# Minibinder variants against 2-isopropylmalate synthase

The target is 2-isopropylmalate synthase from *Streptococcus pneumoniae*.

Target sequence: MVENPEGFHFDDLQLQTHADNDIEALVSLANMDGEKVEFNATGQGSVEAIFNAIDKFFNQSVRLVSYTIDAVTDGIDTQDRVLVTVENRDTETIFNAAGLDFDVFKASAIAYINANTFVQKENAGEMGRSVSYHDMPSV

Starting binder: SPTIDIAIKLIKELQEKISKTDDRNEIKALIQDTKDKIIQTFEDQGDDDKRLLNFLKKKLSYVIDYAGDPPDSKDNMIYFLGILVQIGVKRN

Modelled complex:
């Protein structure tokens, strides 16, 4: 019970270019109590580095199925919308998640954290944790 | 605007060059080259539209490569570059 990964959301992102073609990402996540964790990783591109860092926090068996970038509006003041689809490798369940930000890399981090949070909740349910009914009214 | 017209042309040329390669290192170099050419274009034209320049620099600095088994990452980059072209056309 040292870590409580439930309720951690995107906080901040730093990207740095190192030796030829290596990008380092430092991803910060925070919970509602203001506790922060940071994870770093590298990749040949920024999205790869970001997702590798997020994988370190969640430490679960996830496959990225799709990654799509779009613009919300058609002006230079547009936000970017990132859509990710992931598979929980243990259950084969598919989850869709989104992220929205003026910075596509932040939008990517938000989307991937949200997708991994869905996987984490599914895995916690397999361990006997209660299911939330926020979106499903009872008869 | 001649600056926007040149920038649009450079981005369309980048889309074509990316479509001809699957080498991530080559793609990253092509994007950087296009970014440098767009910066030079604003300087050469004496164009002081800082908002457009900063927008293009930031969006072209994005590298959309990721680990794992994502489908069609190159197609997603080409699509994203198409969005930048559309934004440039509307601003022009």
């Amino acid at each position: 019970m040292v870590e409580n990964p439930e309720g951690f959301h995107f906080d901040d992102l730093q990207l740095q270019t190192h030796a030829d073609n290596d990008i380092e990402a430092l991803v910060s996540l925070a919970n509602m109590d203001g506790e922060k964790v940071e994870f770093n990783a590298t990749g040949q591109g920024s999205v790869e580095a970001i997702f590798n860092a997020i994988d370190k926090f969640f430490n679960q068996s996830v496959r990225l199925v799709s990654y799509t970038i779009d613009a919300v509006t058609d002006g230079i003041d547009t936000q970017d919308r990132v859509l990710v689809t992931v598979e929980n490798r243990d259950t084969e369940t598919i989850f869709n998640a989104a992220g929205l930000d003026f910075d596509v890399f932040k939008a990517s981090a938000i989307a991937y954290i949200n997708a991994n949070t869905f996987v984490q909740k599914e895995n916690a349910g397999e361990m006997g944790r209660s299911v939330s009914y926020h979106d499903m009214p009872s008869v | 605007s001649p600056t926007i017209d040149i920038a649009i042309k450079l981005i369309k040329e980048l889309q074509e060059k990316i479509s001809k390669t699957d080498d991530r290192n080559e793609i990253k170099a092509l994007i950087q080259d296009t970014k440098d050419k767009i910066i030079q274009t604003f300087e050469d034209q004496g164009d002081d539209d800082k908002r457009l320049l900063n927008f293009l620099k930031k969006k072209l600095s994005y590298v959309i490569d990721y680990a794992g088994d994502p489908p069609d990452s190159k197609d997603n980059m080409i699509y994203f570059l198409g969005i930048l072209v559309q934004i440039g056309v509307k601003r022009n």

All structures and outcomes here come from comparing predicted complexes, and none is measured.

## Helix 3 and its neighbours

Step 1 changes binder Tyr62 to Gln in helix 3 and Phe80 to Tyr in helix 4. Tyr62 lies against target Asp103, Val104 and Phe105, and Phe80 against target Ile69. Carrying both mutations, the binder is predicted to bind better than the start, and it becomes the current lead. Gln62 still meets target Val104 and Phe105, while Tyr80 keeps Ile69 and adds a hydrogen bond to target Asp80. A hydroxyl suits that carboxylate, though either mutation could supply the gain.

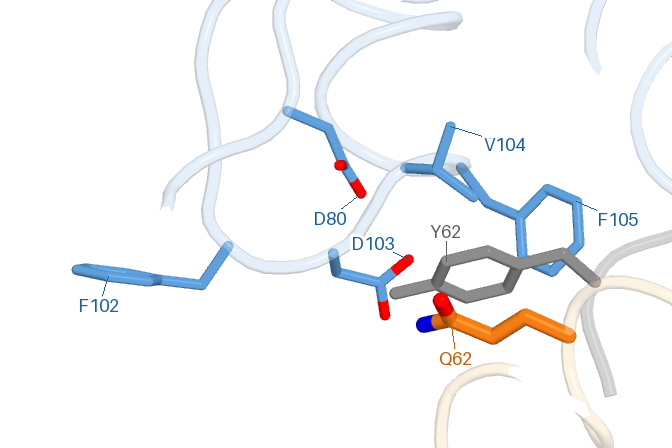
Tyr62 to Gln, with the old side chain gray, the new one orange, and target Asp80 and Phe102 through Phe105 blue. Only one of the repeated predictions is pictured each time, with dashes for its possible hydrogen bonds; a bond that most other predictions lack is treated as absent in the text.

Step 2 changes Lys28 to Asn in helix 2, with Leu52 to Pro and Tyr66 to Phe in helix 3. Lys28 grazes target Asn21 and Gln44, Leu52 grazes target Ile76, and Tyr66 rests on target Val47, Tyr67 and Ile69. The predicted outcome is a greatly destabilized complex, so the lead stays. No reliable pose emerges to show contacts. Proline may disrupt helix 3, but its effect is not isolated.

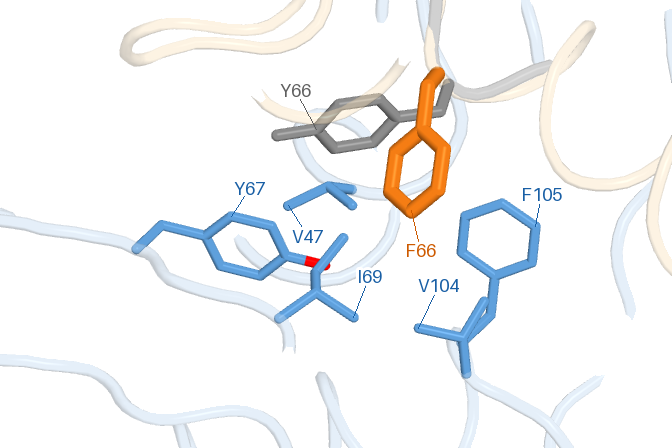
Tyr66 to Phe, with target Val47, Tyr67, Ile69, Val104 and Phe105.

Step 3 changes Asp65 to Arg in helix 3 and Arg91 to Val in helix 4. Asp65 lightly touches target Gly45 and Ser46, and Arg91 leans on target Ile76. Modeling suggests that the binder loses affinity, and the pair is dropped. Arg65 reaches target Leu15 and Phe105 and hydrogen-bonds through its backbone to Ser46, while the binder's loop gains contacts with target Ser46, Val47 and Glu48. Val91 seems too short to cover Ile76, which may outweigh these additions.

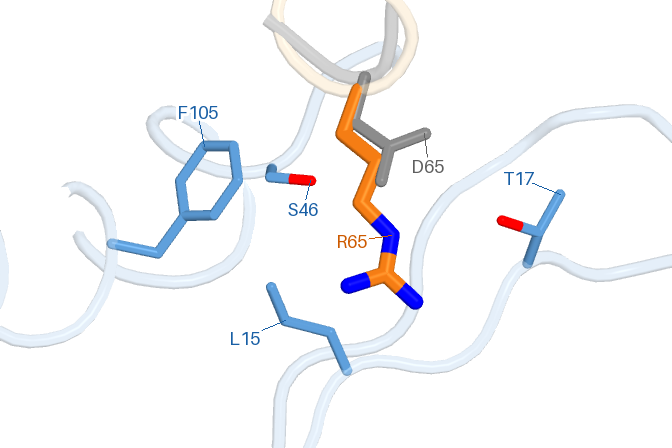
Asp65 to Arg, with target Leu15, Thr17, Ser46 and Phe105.

Step 4 changes Phe55 to Val and Gln62 to Met in helix 3, and Pro70 to Asn in the following loop. Phe55 contacts target Ile76, Gln62 contacts target Val104 and Phe105, and Pro70 has no steady partner. Binding computes as much weaker than the current lead's, and nothing is kept. The binder cannot be placed with confidence. Valine's smaller surface and poor fit to helices are possible causes, as is a looser loop.

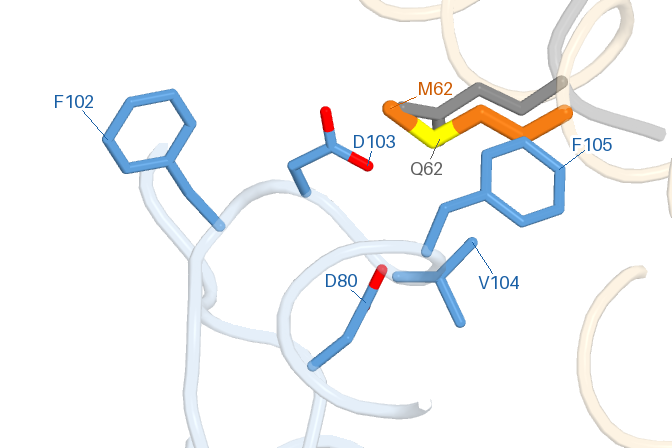
Gln62 to Met, with target Asp80 and Phe102 through Phe105.

Step 5 changes Arg51 to Lys in helix 3 and Asp69 to Phe in the loop. Arg51 sits against target Ile76, while Asp69 makes no consistent contact. In this model, the pair appears to leave the binder no better or worse at binding, and the lead is unchanged. Lys51 still touches Ile76, and Phe69 settles among target Val47, Glu48, Phe51 and Leu64. The contacts do not explain why this extra packing brings no net gain.

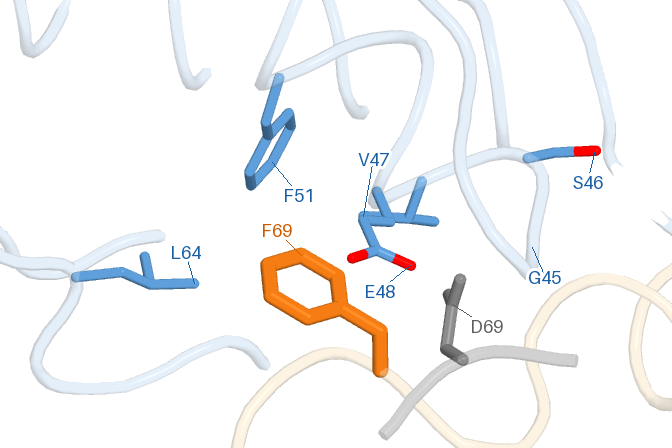
Asp69 to Phe, with target Gly45 through Glu48, Phe51 and Leu64.

## Around the target's Asp74–Ile76 loop

Step 6 changes Tyr66 to Phe and, in helix 4, Ile87 to Tyr. Tyr66 touches target Val47, Tyr67 and Ile69, and Ile87 covers target Asp74, Gly75 and Ile76. My read on the prediction is a large loss in affinity, so the lead stays. There is no dependable pose. Tyrosine may fit the target loop poorly, but Tyr66 to Phe also features in step 2, so neither mutation can be singled out.

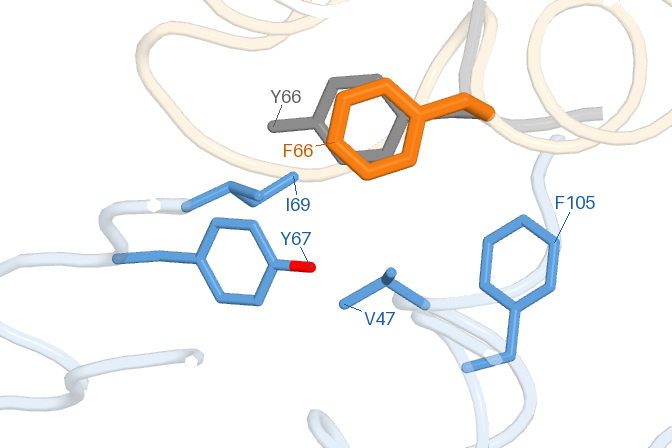
Tyr66 to Phe, with target Val47, Tyr67, Ile69 and Phe105.

Step 7 changes Phe55 to Met and Arg91 to Pro, replacing two residues that rest on target Ile76. Carrying these, the binder is predicted to be severely impaired in binding relative to the current lead, and both are discarded. Its position on the target is uncertain. Proline may distort the end of helix 4, and both mutations could reduce the cover over Ile76.

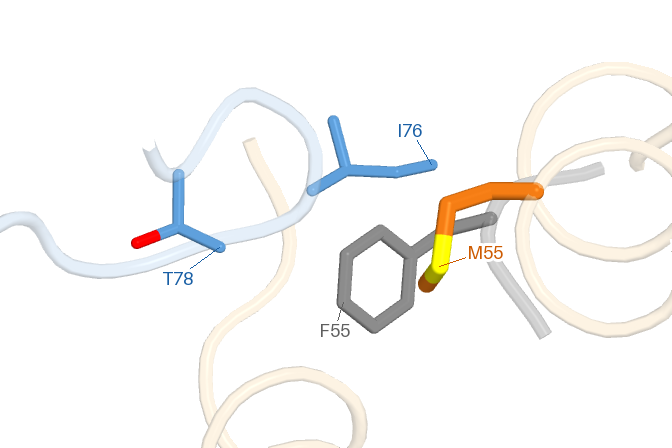
Phe55 to Met, with target Ile76 and Thr78.

Step 8 changes Leu52 to Arg and, in helix 4, Lys90 to Asn. Leu52 only brushes target Ile76, whereas Lys90 forms a salt bridge with target Asp74. The modeled outcome is a much less stable complex, and the lead holds. Arg52 remains marginal, Asn90 hardly reaches Asp74, and binder Arg91 comes off Ile76, although binder Asp69 gains a hydrogen bond to the backbone of target Val47. A likely cost is the salt bridge, which a short, neutral amide cannot replace.

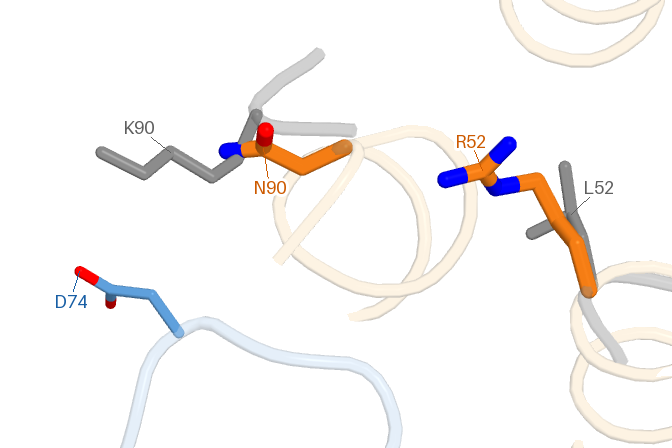
Lys90 to Asn and Leu52 to Arg, with target Asp74 and the old binder laid onto the new pose.

## The binder's loop and adjoining helices

Step 9 changes Val63 to Leu and Tyr66 to Ile in helix 3, and Asp69 to Phe in the loop. Only Tyr66 has steady contacts, with target Val47, Tyr67 and Ile69. Modeling suggests a large gain in affinity, and this variant becomes the current lead.

Leu63 makes no steady contact, Ile66 meets target Val47, Val104 and Phe105, and Phe69 lies among target Val47, Glu48, Phe51 and Leu64. Binder Asp65 now touches target Gly45 and hydrogen-bonds to Ser46. Since Phe69 brings no net gain in step 5, its value may depend on its neighbours, perhaps with the smaller Ile66 letting this largely hydrophobic region fit more closely.

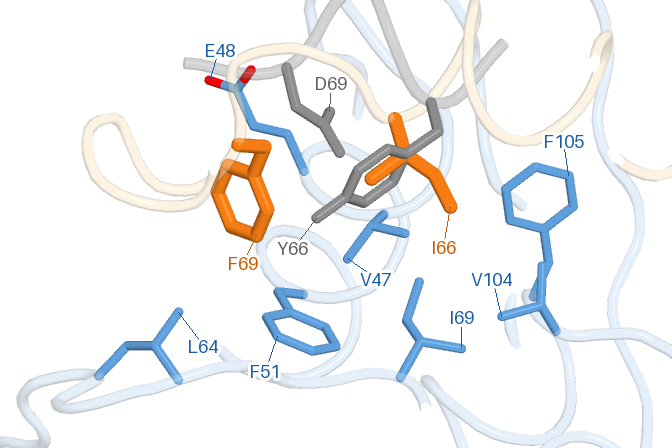
Tyr66 to Ile and Asp69 to Phe, with target Val47, Glu48, Phe51, Leu64, Val104 and Phe105.

Step 10 changes Asp65 to Gln and Phe69 to Ile. Asp65 bonds to target Ser46 and touches Gly45 and Phe105, and Phe69 occupies the patch just described. Computed binding is weaker, so neither mutation carries forward. Gln65 preserves the bonds to Ser46, but the new Ile69 reaches only target Val47 and Glu48, and binder Ile66 slips off target Val47 and Phe105. Losing the ring's reach to target Phe51 and Leu64 seems the likelier cause.

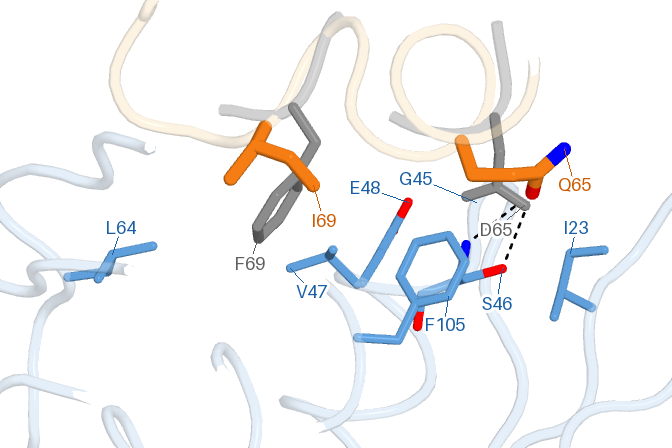
Asp65 to Gln and Phe69 to Ile, with target Ile23, Ser46, Val47, Glu48, Leu64 and Phe105.

Step 11 changes Asp72 to Ile, at a loop position with no regular target partner. In this model, the mutation appears to leave the binder better at binding, and it joins the current lead. Ile72 lies on Tyr67 and Ile69 of a target strand, a nonpolar surface that probably suits it better than a carboxylate. Other contacts shift too: binder Lys59 and Gln62 gain hydrogen bonds to target Phe102 and Asp103, respectively, while binder Arg24 loses its bond to target Gln44.

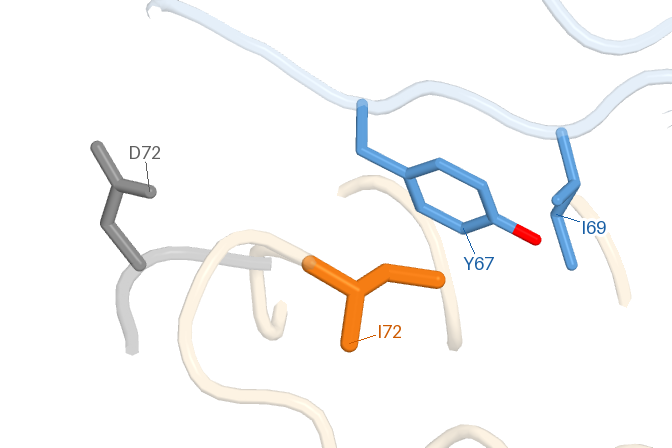
Asp72 to Ile, with target Tyr67 and Ile69 and the old binder overlaid on the new pose.

## Along the target's strands and nearby loops

Step 12 changes Asn76 to Tyr and Tyr79 to His in helix 4. Asn76 touches target Thr68 and hydrogen-bonds to the backbone of target Ile69, while Tyr79 bonds to target Asp70. I read the prediction as a loss in affinity, and the lead stays. Tyr76 retains only Thr68, and His79 scarcely touches the strand. Both hydrogen bonds vanish, which suggests that they depend on side chains of suitable length and shape.

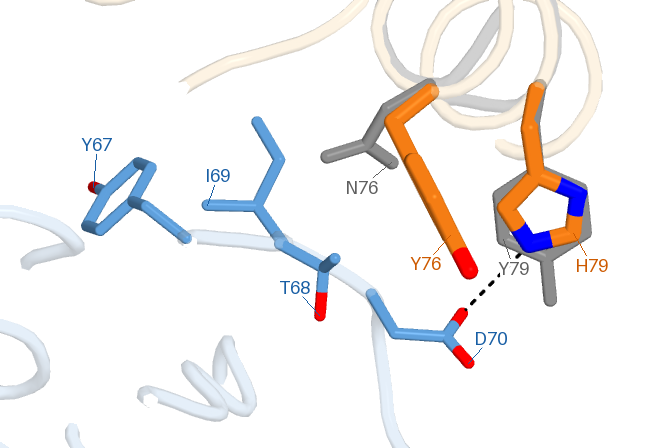
Asn76 to Tyr and Tyr79 to His, with target Tyr67 through Asp70.

Step 13 changes Gln62 to Val and Ile87 to Tyr. Gln62 bonds to target Asp103 and contacts Val104 and Phe105, and Ile87 spans target Asp74 through Ile76. With this pair, predicted binding is impaired relative to the current lead, which is retained. Val62 keeps the packing but has no side-chain donor for Asp103. Tyr87 adds hydrogen bonds to target Thr78 and the Thr73 backbone but leaves Ile76. The new bonds apparently do not make up for what is lost.

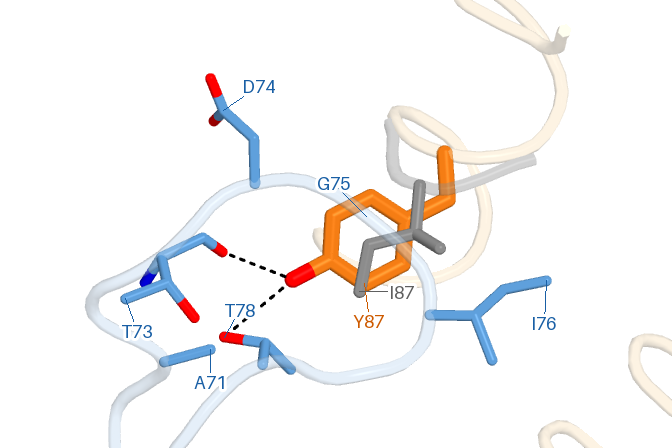
Ile87 to Tyr, with target Thr73 through Ile76 and Thr78.

Step 14 changes Ile72 to Lys, where the binder's loop rests on target Tyr67 and Ile69. The predicted outcome is a destabilized complex, so Ile72 stays. Lys72 finds no steady partner, and the surrounding contacts revert to their pattern before step 11. Both charged residues tried here rank below isoleucine, which points to hydrophobic packing as the useful feature.

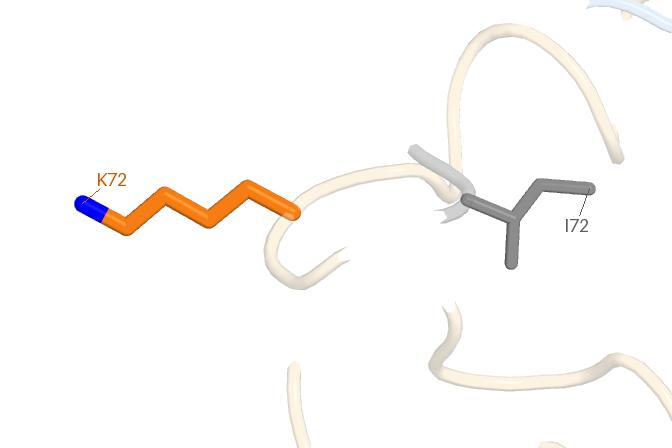
Ile72 to Lys, with the old binder overlaid on the new pose and no target residue near enough to draw.

Step 15 changes Arg51 to Ile, Lys59 to Tyr and Gln62 to Leu, all in helix 3. Arg51 touches target Ile76, Lys59 forms a salt bridge with target Asp80 and bonds to the Phe102 backbone, and Gln62 bonds to target Asp103. Modeling suggests a large loss of affinity, and the set is dropped. Ile51 keeps Ile76, Tyr59 touches target Val72 and hydrogen-bonds to Asp80, and Leu62 contacts target Ile69, Val104 and Phe105. Binder Ile66 loses those last two partners. Removing positive charge and an amide near the target's aspartates plausibly contributes.

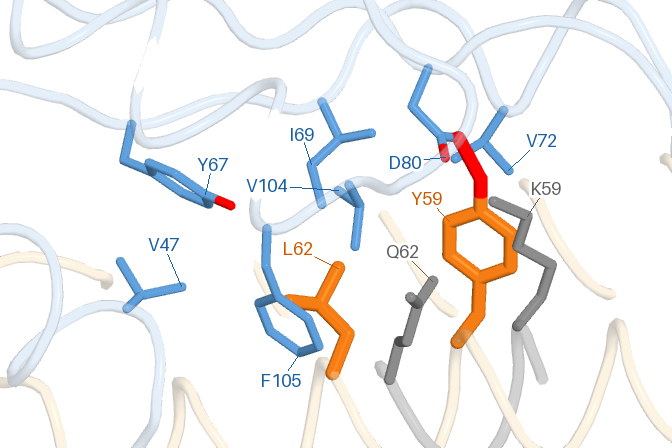
Gln62 to Leu and Lys59 to Tyr, with target Ile69, Val72, Asp80, Val104 and Phe105.

Step 16 changes only Lys59 to Tyr, replacing the partner of target Asp80 and Phe102. Binding computes as weaker, and the lead keeps its lysine. Tyr59 hydrogen-bonds to target Asp80 and the Thr78 backbone, but binder Gln62 loses target Asp103, and binder Ile87 loses target Asp74 and Ile76. A neutral hydroxyl seems a poor substitute for the salt bridge. The loss is smaller than in step 15, suggesting that the other mutations there add a cost.

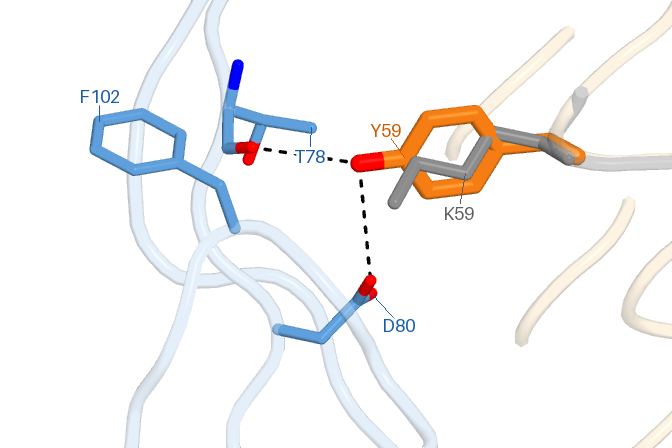
Lys59 to Tyr, with target Thr78, Asp80 and Phe102.

Step 17 changes Phe69 to Asn and Asn76 to Tyr. Phe69 contacts target Val47, Glu48, Phe51, Leu64 and Tyr67, and Asn76 engages target Thr68 and the Ile69 backbone. In this model, the binder appears far worse at binding, so the lead stands. Asn69 touches only Glu48, Tyr76 lacks the backbone bond, and binder Tyr80 loses packing against target Asp70 and Asp80. Uncovering the hydrophobic patch probably compounds the lost hydrogen bond.

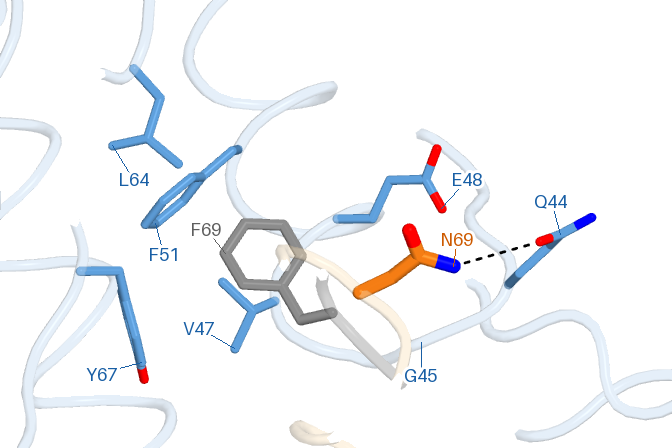
Phe69 to Asn, with target Val47, Glu48, Phe51, Leu64 and Tyr67.

## The whole interface

The best design is the lead from step 11, predicted to bind far better than the start. It carries Tyr62 to Gln, Val63 to Leu, Tyr66 to Ile, Asp69 to Phe, Asp72 to Ile and Phe80 to Tyr.

Final binder: SPTIDIAIKLIKELQEKISKTDDRNEIKALIQDTKDKIIQTFEDQGDDDKRLLNFLKKKLSQLIDIAGFPPISKDNMIYYLGILVQIGVKRN

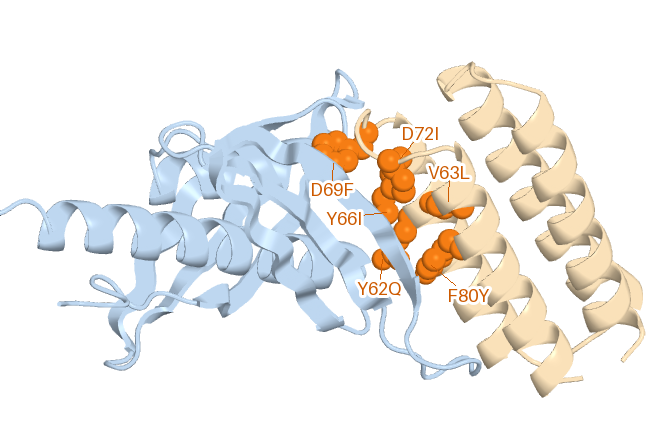
The final complex, with the target pale blue, the binder pale orange and side chains that differ from the start as orange spheres.

The predictions favor hydrophobic side chains in and beside the binder's loop. An aromatic ring at 69 covers target Val47, Phe51 and Leu64, in company with isoleucine at 66 against target Val104 and Phe105. Isoleucine at 72 covers target Tyr67 and Ile69.

Along the helices, they favor matched polar partners: binder Lys59 and Tyr80 for target Asp80, Gln62 for target Asp103, Asp65 for target Ser46, Asn76 for the target's Ile69 backbone, Tyr79 for target Asp70, and Lys90 for target Asp74. Binder Arg51, Phe55, Ile87 and Arg91 supply long or nonpolar side chains around target Ile76. Only the preferences at 59 and 72 rest on single mutations, and the rest are inferred from combinations.

The predictions argue against proline in the helices, charge at 72, smaller side chains at 69, and trading salt bridges or well-placed hydrogen bonds for bulk.